# Side chains at the interface of a minibinder and a bacterial mutase

The target was bacterial N5-carboxyaminoimidazole ribonucleotide mutase.

Target sequence: MSPNAPATPATPSPVEETRDNPIVGIIMGSQSDIKVMMAAAELFRQFNIPHEFTLVSAHRTPHRLIDYAESARKRGLRVLIAGGGGAAHLPGMVAAFTTLPVIGVPINSSTSIRGLDSVLSMLQMPAGVPVATVAIDGATNAAILATQILGLTNARLVDALEKYRTSLKDKVMRTIDELRKGGFNEE

Starting binder sequence: PSDEERLDDILLDLEIAVDRNMREVRRDKSLTAKQVREMFARAYNKAYRRLRKLLAESTEDEEVLKEFYKNFMFFARIQGDQLMRAFRASR

All structures and binding effects described here were predicted by computation, not measured.

## Helix contacts with target Arg64, Gln31 and the N-terminal segment

The binder mutations Asp19→Trp + Arg77→Tyr left the predicted hold on the target looser than that of the starting design, which remained the baseline. On helix 1, Asp19 had formed a salt bridge with target Arg64, which tryptophan only grazed. On helix 3, Tyr77 settled against target Pro12, but binder Asp81 and Met84 lost contact with target Pro14. Either bulky ring may have disturbed the fit.

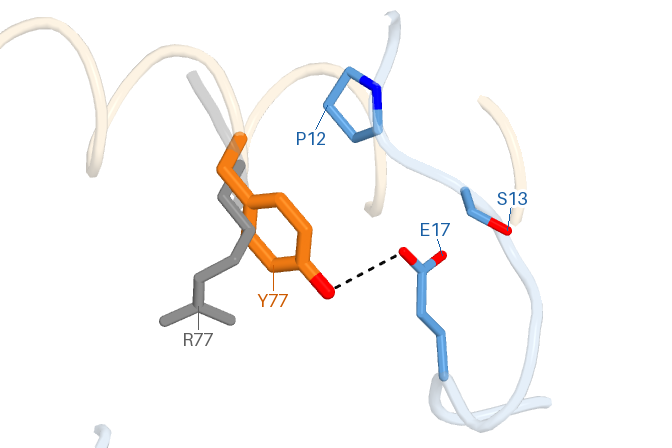
Arg77→Tyr is shown with the old side chain in gray, the new one in orange, and target Pro12, Ser13 and Glu17 in blue. In every panel, a dashed line is a polar contact in that particular model; some don't hold up in repeat predictions, and the text doesn't count them.

Predicted affinity after Phe40→Tyr + Glu67→Gln was about unchanged, and the baseline stayed. Either ring at position 40 rested on target Thr11. Neutral Gln67 gave up the salt bridge to target Lys35, suggesting that this charge pair contributed little on its own.

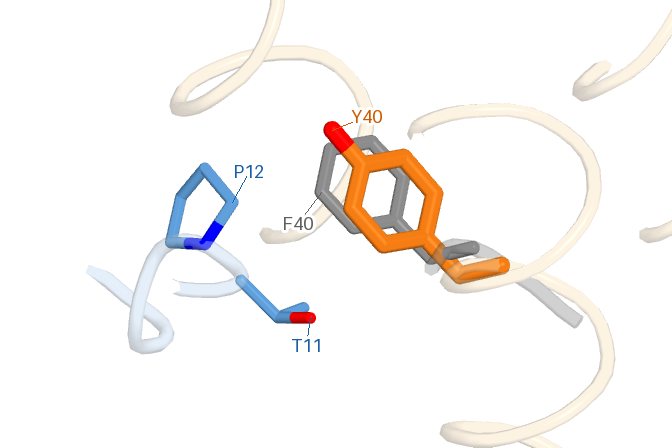
Phe40→Tyr is shown beside target Thr11 and Pro12.

Per the model, Leu7→Pro + Asn71→Asp probably impaired recognition severely, and the pair was dropped. Leu7 had leaned on target Gln31, while Asn71 hydrogen-bonded to that residue's backbone and side chain. The variant could not be placed reliably on the target. Proline can distort a helix and aspartate lacks asparagine's hydrogen-bond donor, so either could have been responsible.

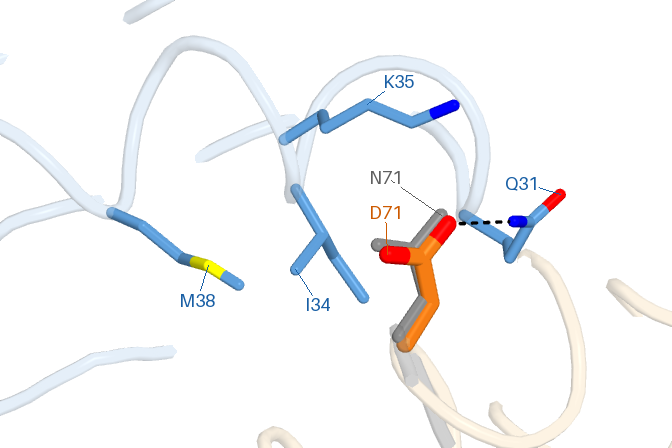
Asn71→Asp is shown with target Gln31, Ile34, Lys35 and Met38.

As a result of Glu15→Gln + Tyr44→Phe, computed affinity was neither clearly gained nor lost, so neither mutation was kept. Gln15 preserved the hydrogen bond to the backbone of target Leu55 but lost the salt bridge to target Arg64. Phe44 touched target Thr11 and Pro12, as tyrosine had, and also reached target Pro9.

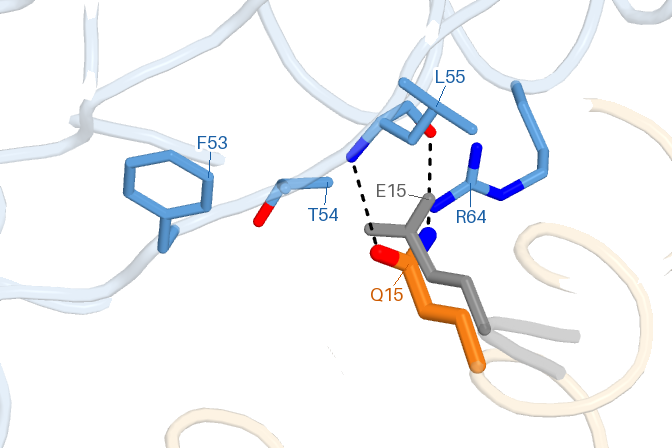
Glu15→Gln is shown with target Phe53, Thr54, Leu55 and Arg64.

Following Asp8→Asn + Arg37→Ala, the binder was expected to bind about as tightly as the baseline, which was retained. Although the pose shifted, Asn8 reproduced aspartate's hydrogen bonds to target Ser30 and the target Gln31 backbone, so hydrogen bonding seemed more important here than charge. Neither residue at position 37 made lasting contact.

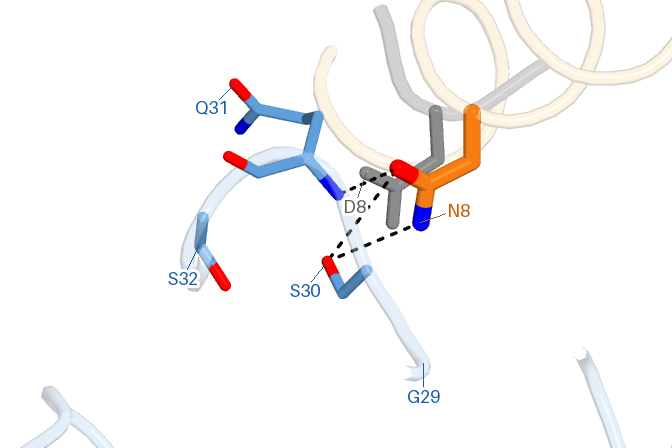
Asp8→Asn is shown near target Ser30, Gln31 and Ser32.

Ile16→Glu made for a better predicted binder and became the baseline. Neither side chain touched the target consistently, so direct contacts did not explain the gain. Nearby, binder Leu11 and Leu12 came to rest on target Leu55, while Glu15 moved its hydrogen bond from that residue's backbone to target Thr54. An acid may have suited this arginine-bearing part of the target better than an unpartnered hydrophobic group.

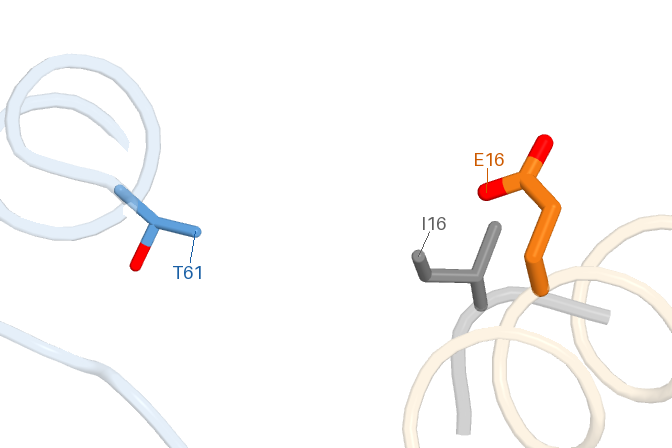
Ile16→Glu is shown near target Thr61.

## Helix 3 and the edges of the interface

Arg77→Glu + Arg88→Pro left the modelled hold far looser and was discarded. Glu77 gained a salt bridge to target Arg45, and Pro88 lost only a glancing contact with target Arg19. However, the binder moved, breaking its bridges to target Arg60 and Lys35. Proline may have frayed the end of helix 3, or the charge reversal may have favored a poorer placement.

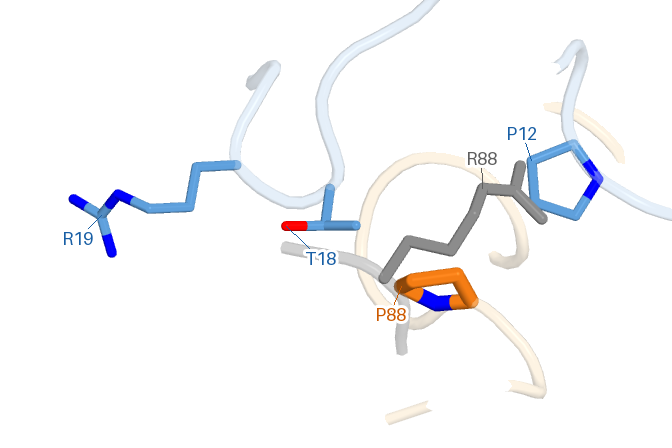
Arg88→Pro is shown with target Pro12, Thr18 and Arg19.

Computed affinity after Tyr69→Met + Met84→Phe was greatly reduced, and the baseline stood. Position 69 had no stable partner before or after, whereas Phe84 found target Pro14. The pose changed, and binder Leu11 and Asn71 lost contacts with target Gln31. The new peripheral contact apparently could not offset losses at the main site.

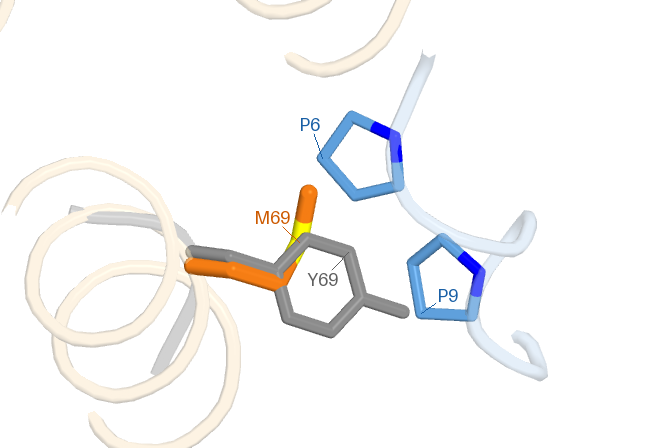
Tyr69→Met is shown near target Pro6 and Pro9, with the old binder laid onto the new pose.

The model indicated that Phe74→Trp + Gln82→Ser probably impaired recognition greatly, and neither was carried forward. Phe74 had covered target Met38, Ala41 and Phe53, and Gln82 had lain against target Glu52. No dependable bound arrangement emerged. Tryptophan may have been too large for the patch, or serine too short to reach the target strand.

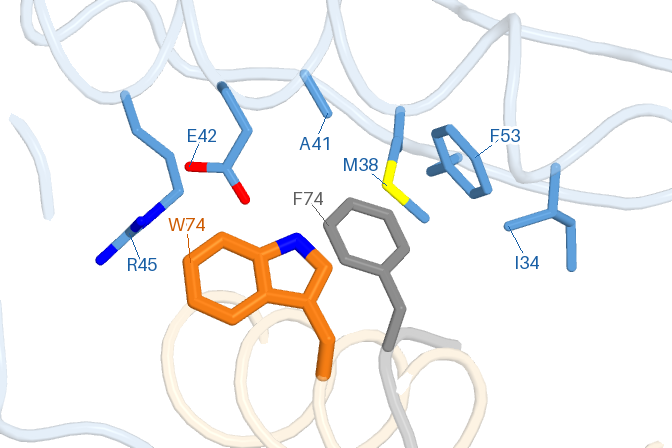
Phe74→Trp is shown laid onto the earlier design's pose, near target Met38, Ala41 and Phe53.

With Arg37→Met, predicted affinity was lost, so arginine stayed. Neither side chain engaged the target from this helix 2 position, yet the binder shifted and lost salt bridges to target Arg60 and Lys35. Local contacts offered no explanation, and alanine had been tolerated here in an earlier pair.

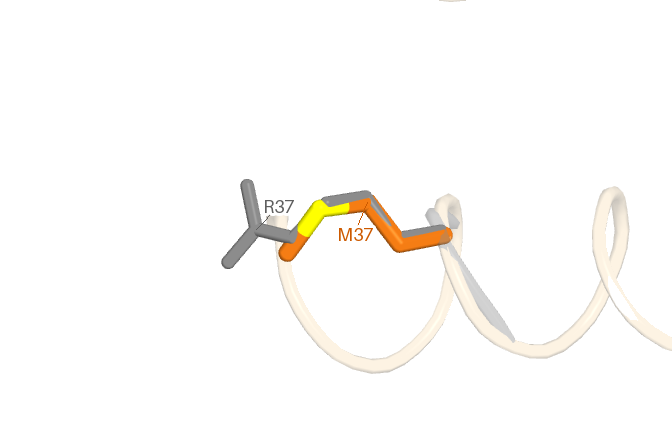
Arg37→Met is shown with the old binder laid onto the new pose and no target residue close enough to draw.

## Around target Phe53 and the adjoining helix

Following Tyr44→Phe + Ile78→Glu, the binder was expected to bind more tightly, and both mutations entered the baseline. Ile78 had simply rested on target Phe53. Glutamate kept that contact while adding a salt bridge to target Arg45 and a hydrogen bond to target His51. Its methylene groups can lie against a ring while its carboxylate reaches polar neighbors. Phe44 picked up target Pro9. Glu78 seemed the likelier contributor, though it was never tested alone.

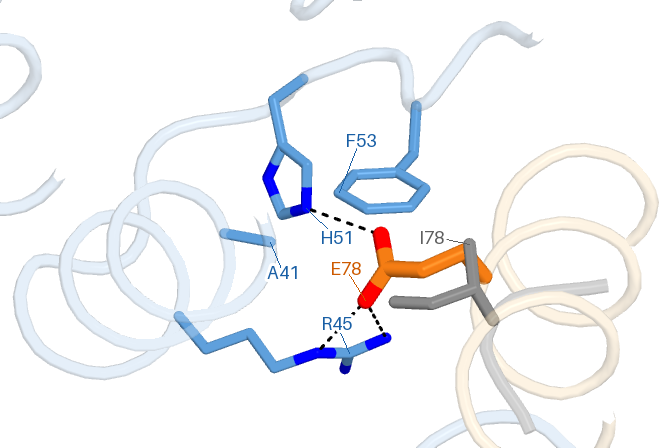
Ile78→Glu is shown with target Ala41, Arg45, His51 and Phe53.

Glu78→Phe + Gln79→Met loosened the predicted hold and was set aside. Phe78 lay along target His51, Glu52 and Phe53 but could form neither of glutamate's polar bonds. Met79 lost glutamine's hydrogen bond to the target Phe53 backbone. Hydrophobic contact appeared to be a poor substitute for polar pairing along this strand.

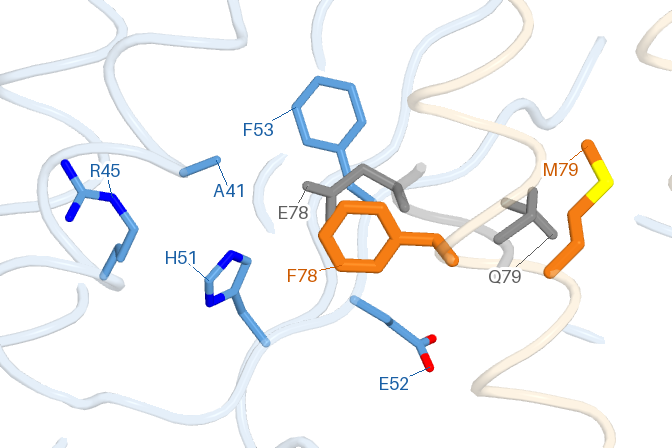
Glu78→Phe + Gln79→Met is shown with target Arg45, His51, Glu52 and Phe53.

Modelled affinity after Asp19→Gln + Asn71→His was essentially unchanged, and the pair was not adopted. His71 preserved both hydrogen bonds to target Gln31, consistent with histidine's ability to donate and accept them as asparagine does. Gln19 lost the bridge to target Arg64, which was either dispensable or offset by gains such as binder Asp13 pairing with target Arg60.

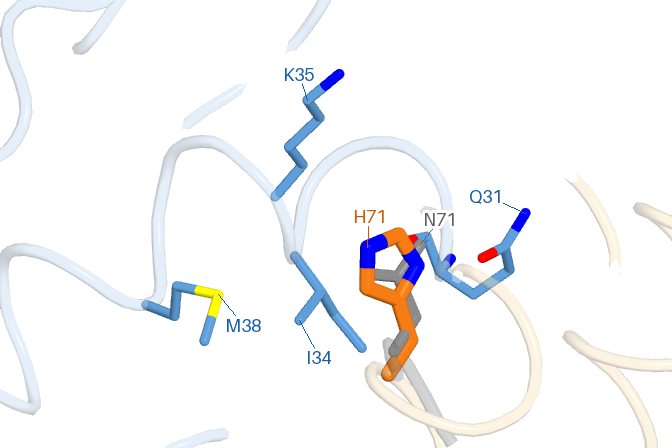
Asn71→His is shown with target Gln31, Ile34, Lys35 and Met38.

Per the model, Phe74→Asp probably left recognition intact, and the baseline kept phenylalanine. The ring had spanned target Ile34, Met38, Ala41, Glu42 and Phe53, of which aspartate touched only Met38. Binder Glu78 also reached that methionine, but the contacts did not readily explain the tolerance. Even an extensively packed side chain could apparently be replaced.

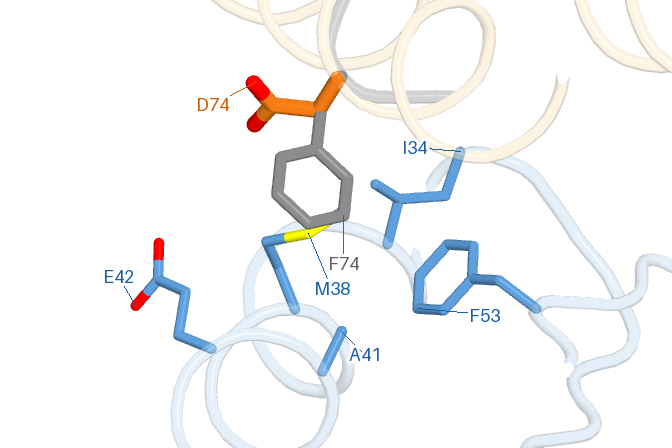
Phe74→Asp is shown with target Ile34, Met38, Ala41, Glu42 and Phe53.

As a result of Asn71→Arg + Gln82→Phe, much predicted affinity was lost, and the variant was rejected. Arg71 still hydrogen-bonded to the side chain of target Gln31, but not to its backbone. Phe82 touched target Pro22 and Glu52 but gave up the bond to the target Phe53 backbone. Either missing backbone bond might have mattered, since such bonds demand a polar group at a precise distance.

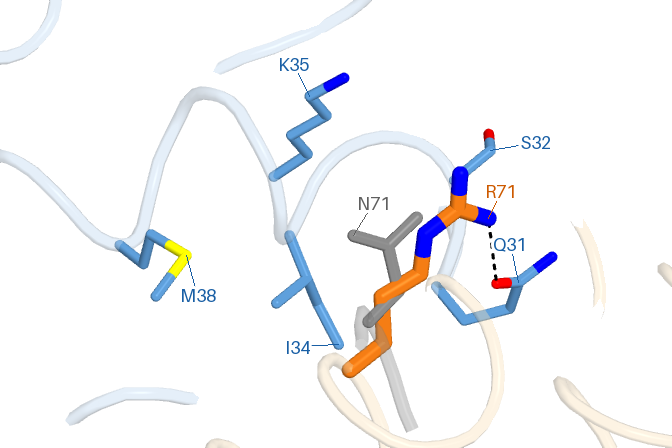
Asn71→Arg is shown among target Gln31, Ser32, Ile34 and Lys35.

## Helix 1 along target Leu55, Arg60 and Ser30

Glu15→Gln + Phe44→Asn made for a better binder in the model and became the baseline. Gln15 lost the bridge to target Arg64 but still touched target Thr54 and Leu55, keeping the backbone hydrogen bond. Asn44 released target Pro9, the pose shifted, and binder Asp13 paired with target Arg60. Because Gln15 had earlier been neutral alongside Phe44, letting go of the target's N-terminal segment may have helped, although the baselines differed.

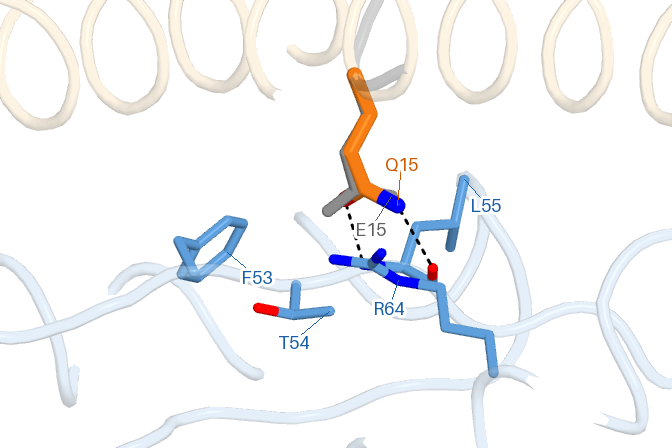
Glu15→Gln is shown beside target Phe53, Thr54, Leu55 and Arg64.

Following Asp8→Pro + Glu16→Ile, the binder was expected to bind far less tightly, and the baseline was kept. Pro8 touched target Gln31 but lost the hydrogen bonds to its backbone and to target Ser30. Ile16 removed a salt bridge that Glu16 had by then formed with target Arg60, and the pose moved. Isoleucine had already been the poorer choice there, and proline may also have strained helix 1.

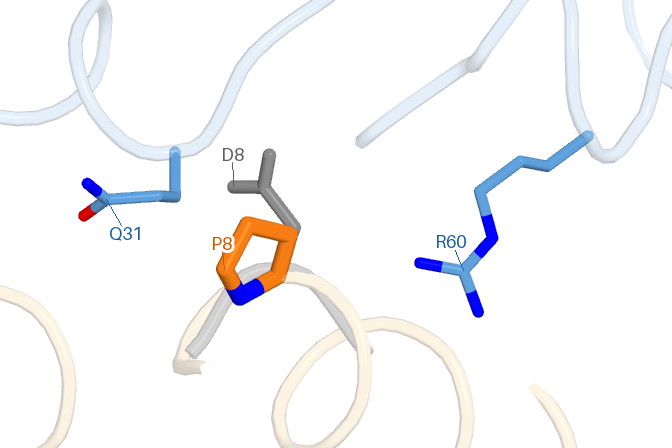
Asp8→Pro is shown near target Gln31 and Arg60, with the old binder laid onto the new pose.

## The whole interface

The best design carried Glu15→Gln + Ile16→Glu + Tyr44→Asn + Ile78→Glu. It was predicted to bind far better than the start, with a confidently modelled interface.

Its sequence: PSDEERLDDILLDLQEAVDRNMREVRRDKSLTAKQVREMFARANNKAYRRLRKLLAESTEDEEVLKEFYKNFMFFAREQGDQLMRAFRASR

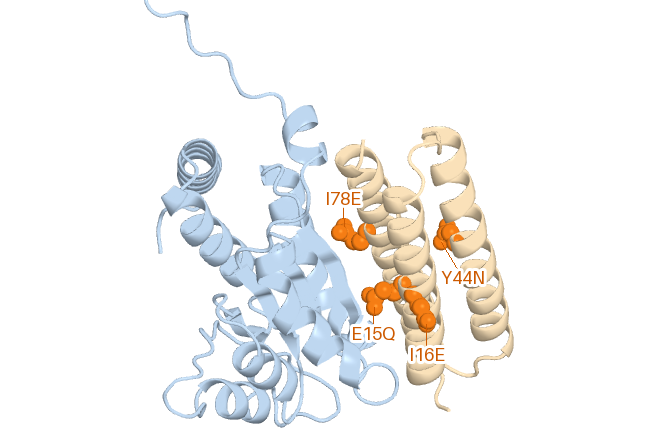
The whole complex is shown with the target in pale blue, the binder in pale orange, and side chains that differ from the start as orange spheres.

On helix 1, the predictions favored a small hydrogen-bonding residue at position 8 for target Ser30 and Gln31, and glutamine or glutamate at 15 for the target Leu55 backbone. Leucines at 7, 11 and 12 supplied packing, and acids at 13 and 16 faced target Arg60.

On helix 3, they favored asparagine or histidine at 71 for target Gln31, glutamate at 78 for target Arg45 and His51, and glutamines at 79 and 82 for the target Phe53 backbone. Binder Phe74 and Phe75 covered the hydrophobic patch around target Ile34 and Phe53, although position 74 tolerated aspartate and 75 was never varied.

Judging mostly from paired mutations, the predictions argued against putting proline into the helices, trading backbone hydrogen bonds for bulk, and adding large rings on helix 3 toward the target's proline-rich N-terminal segment.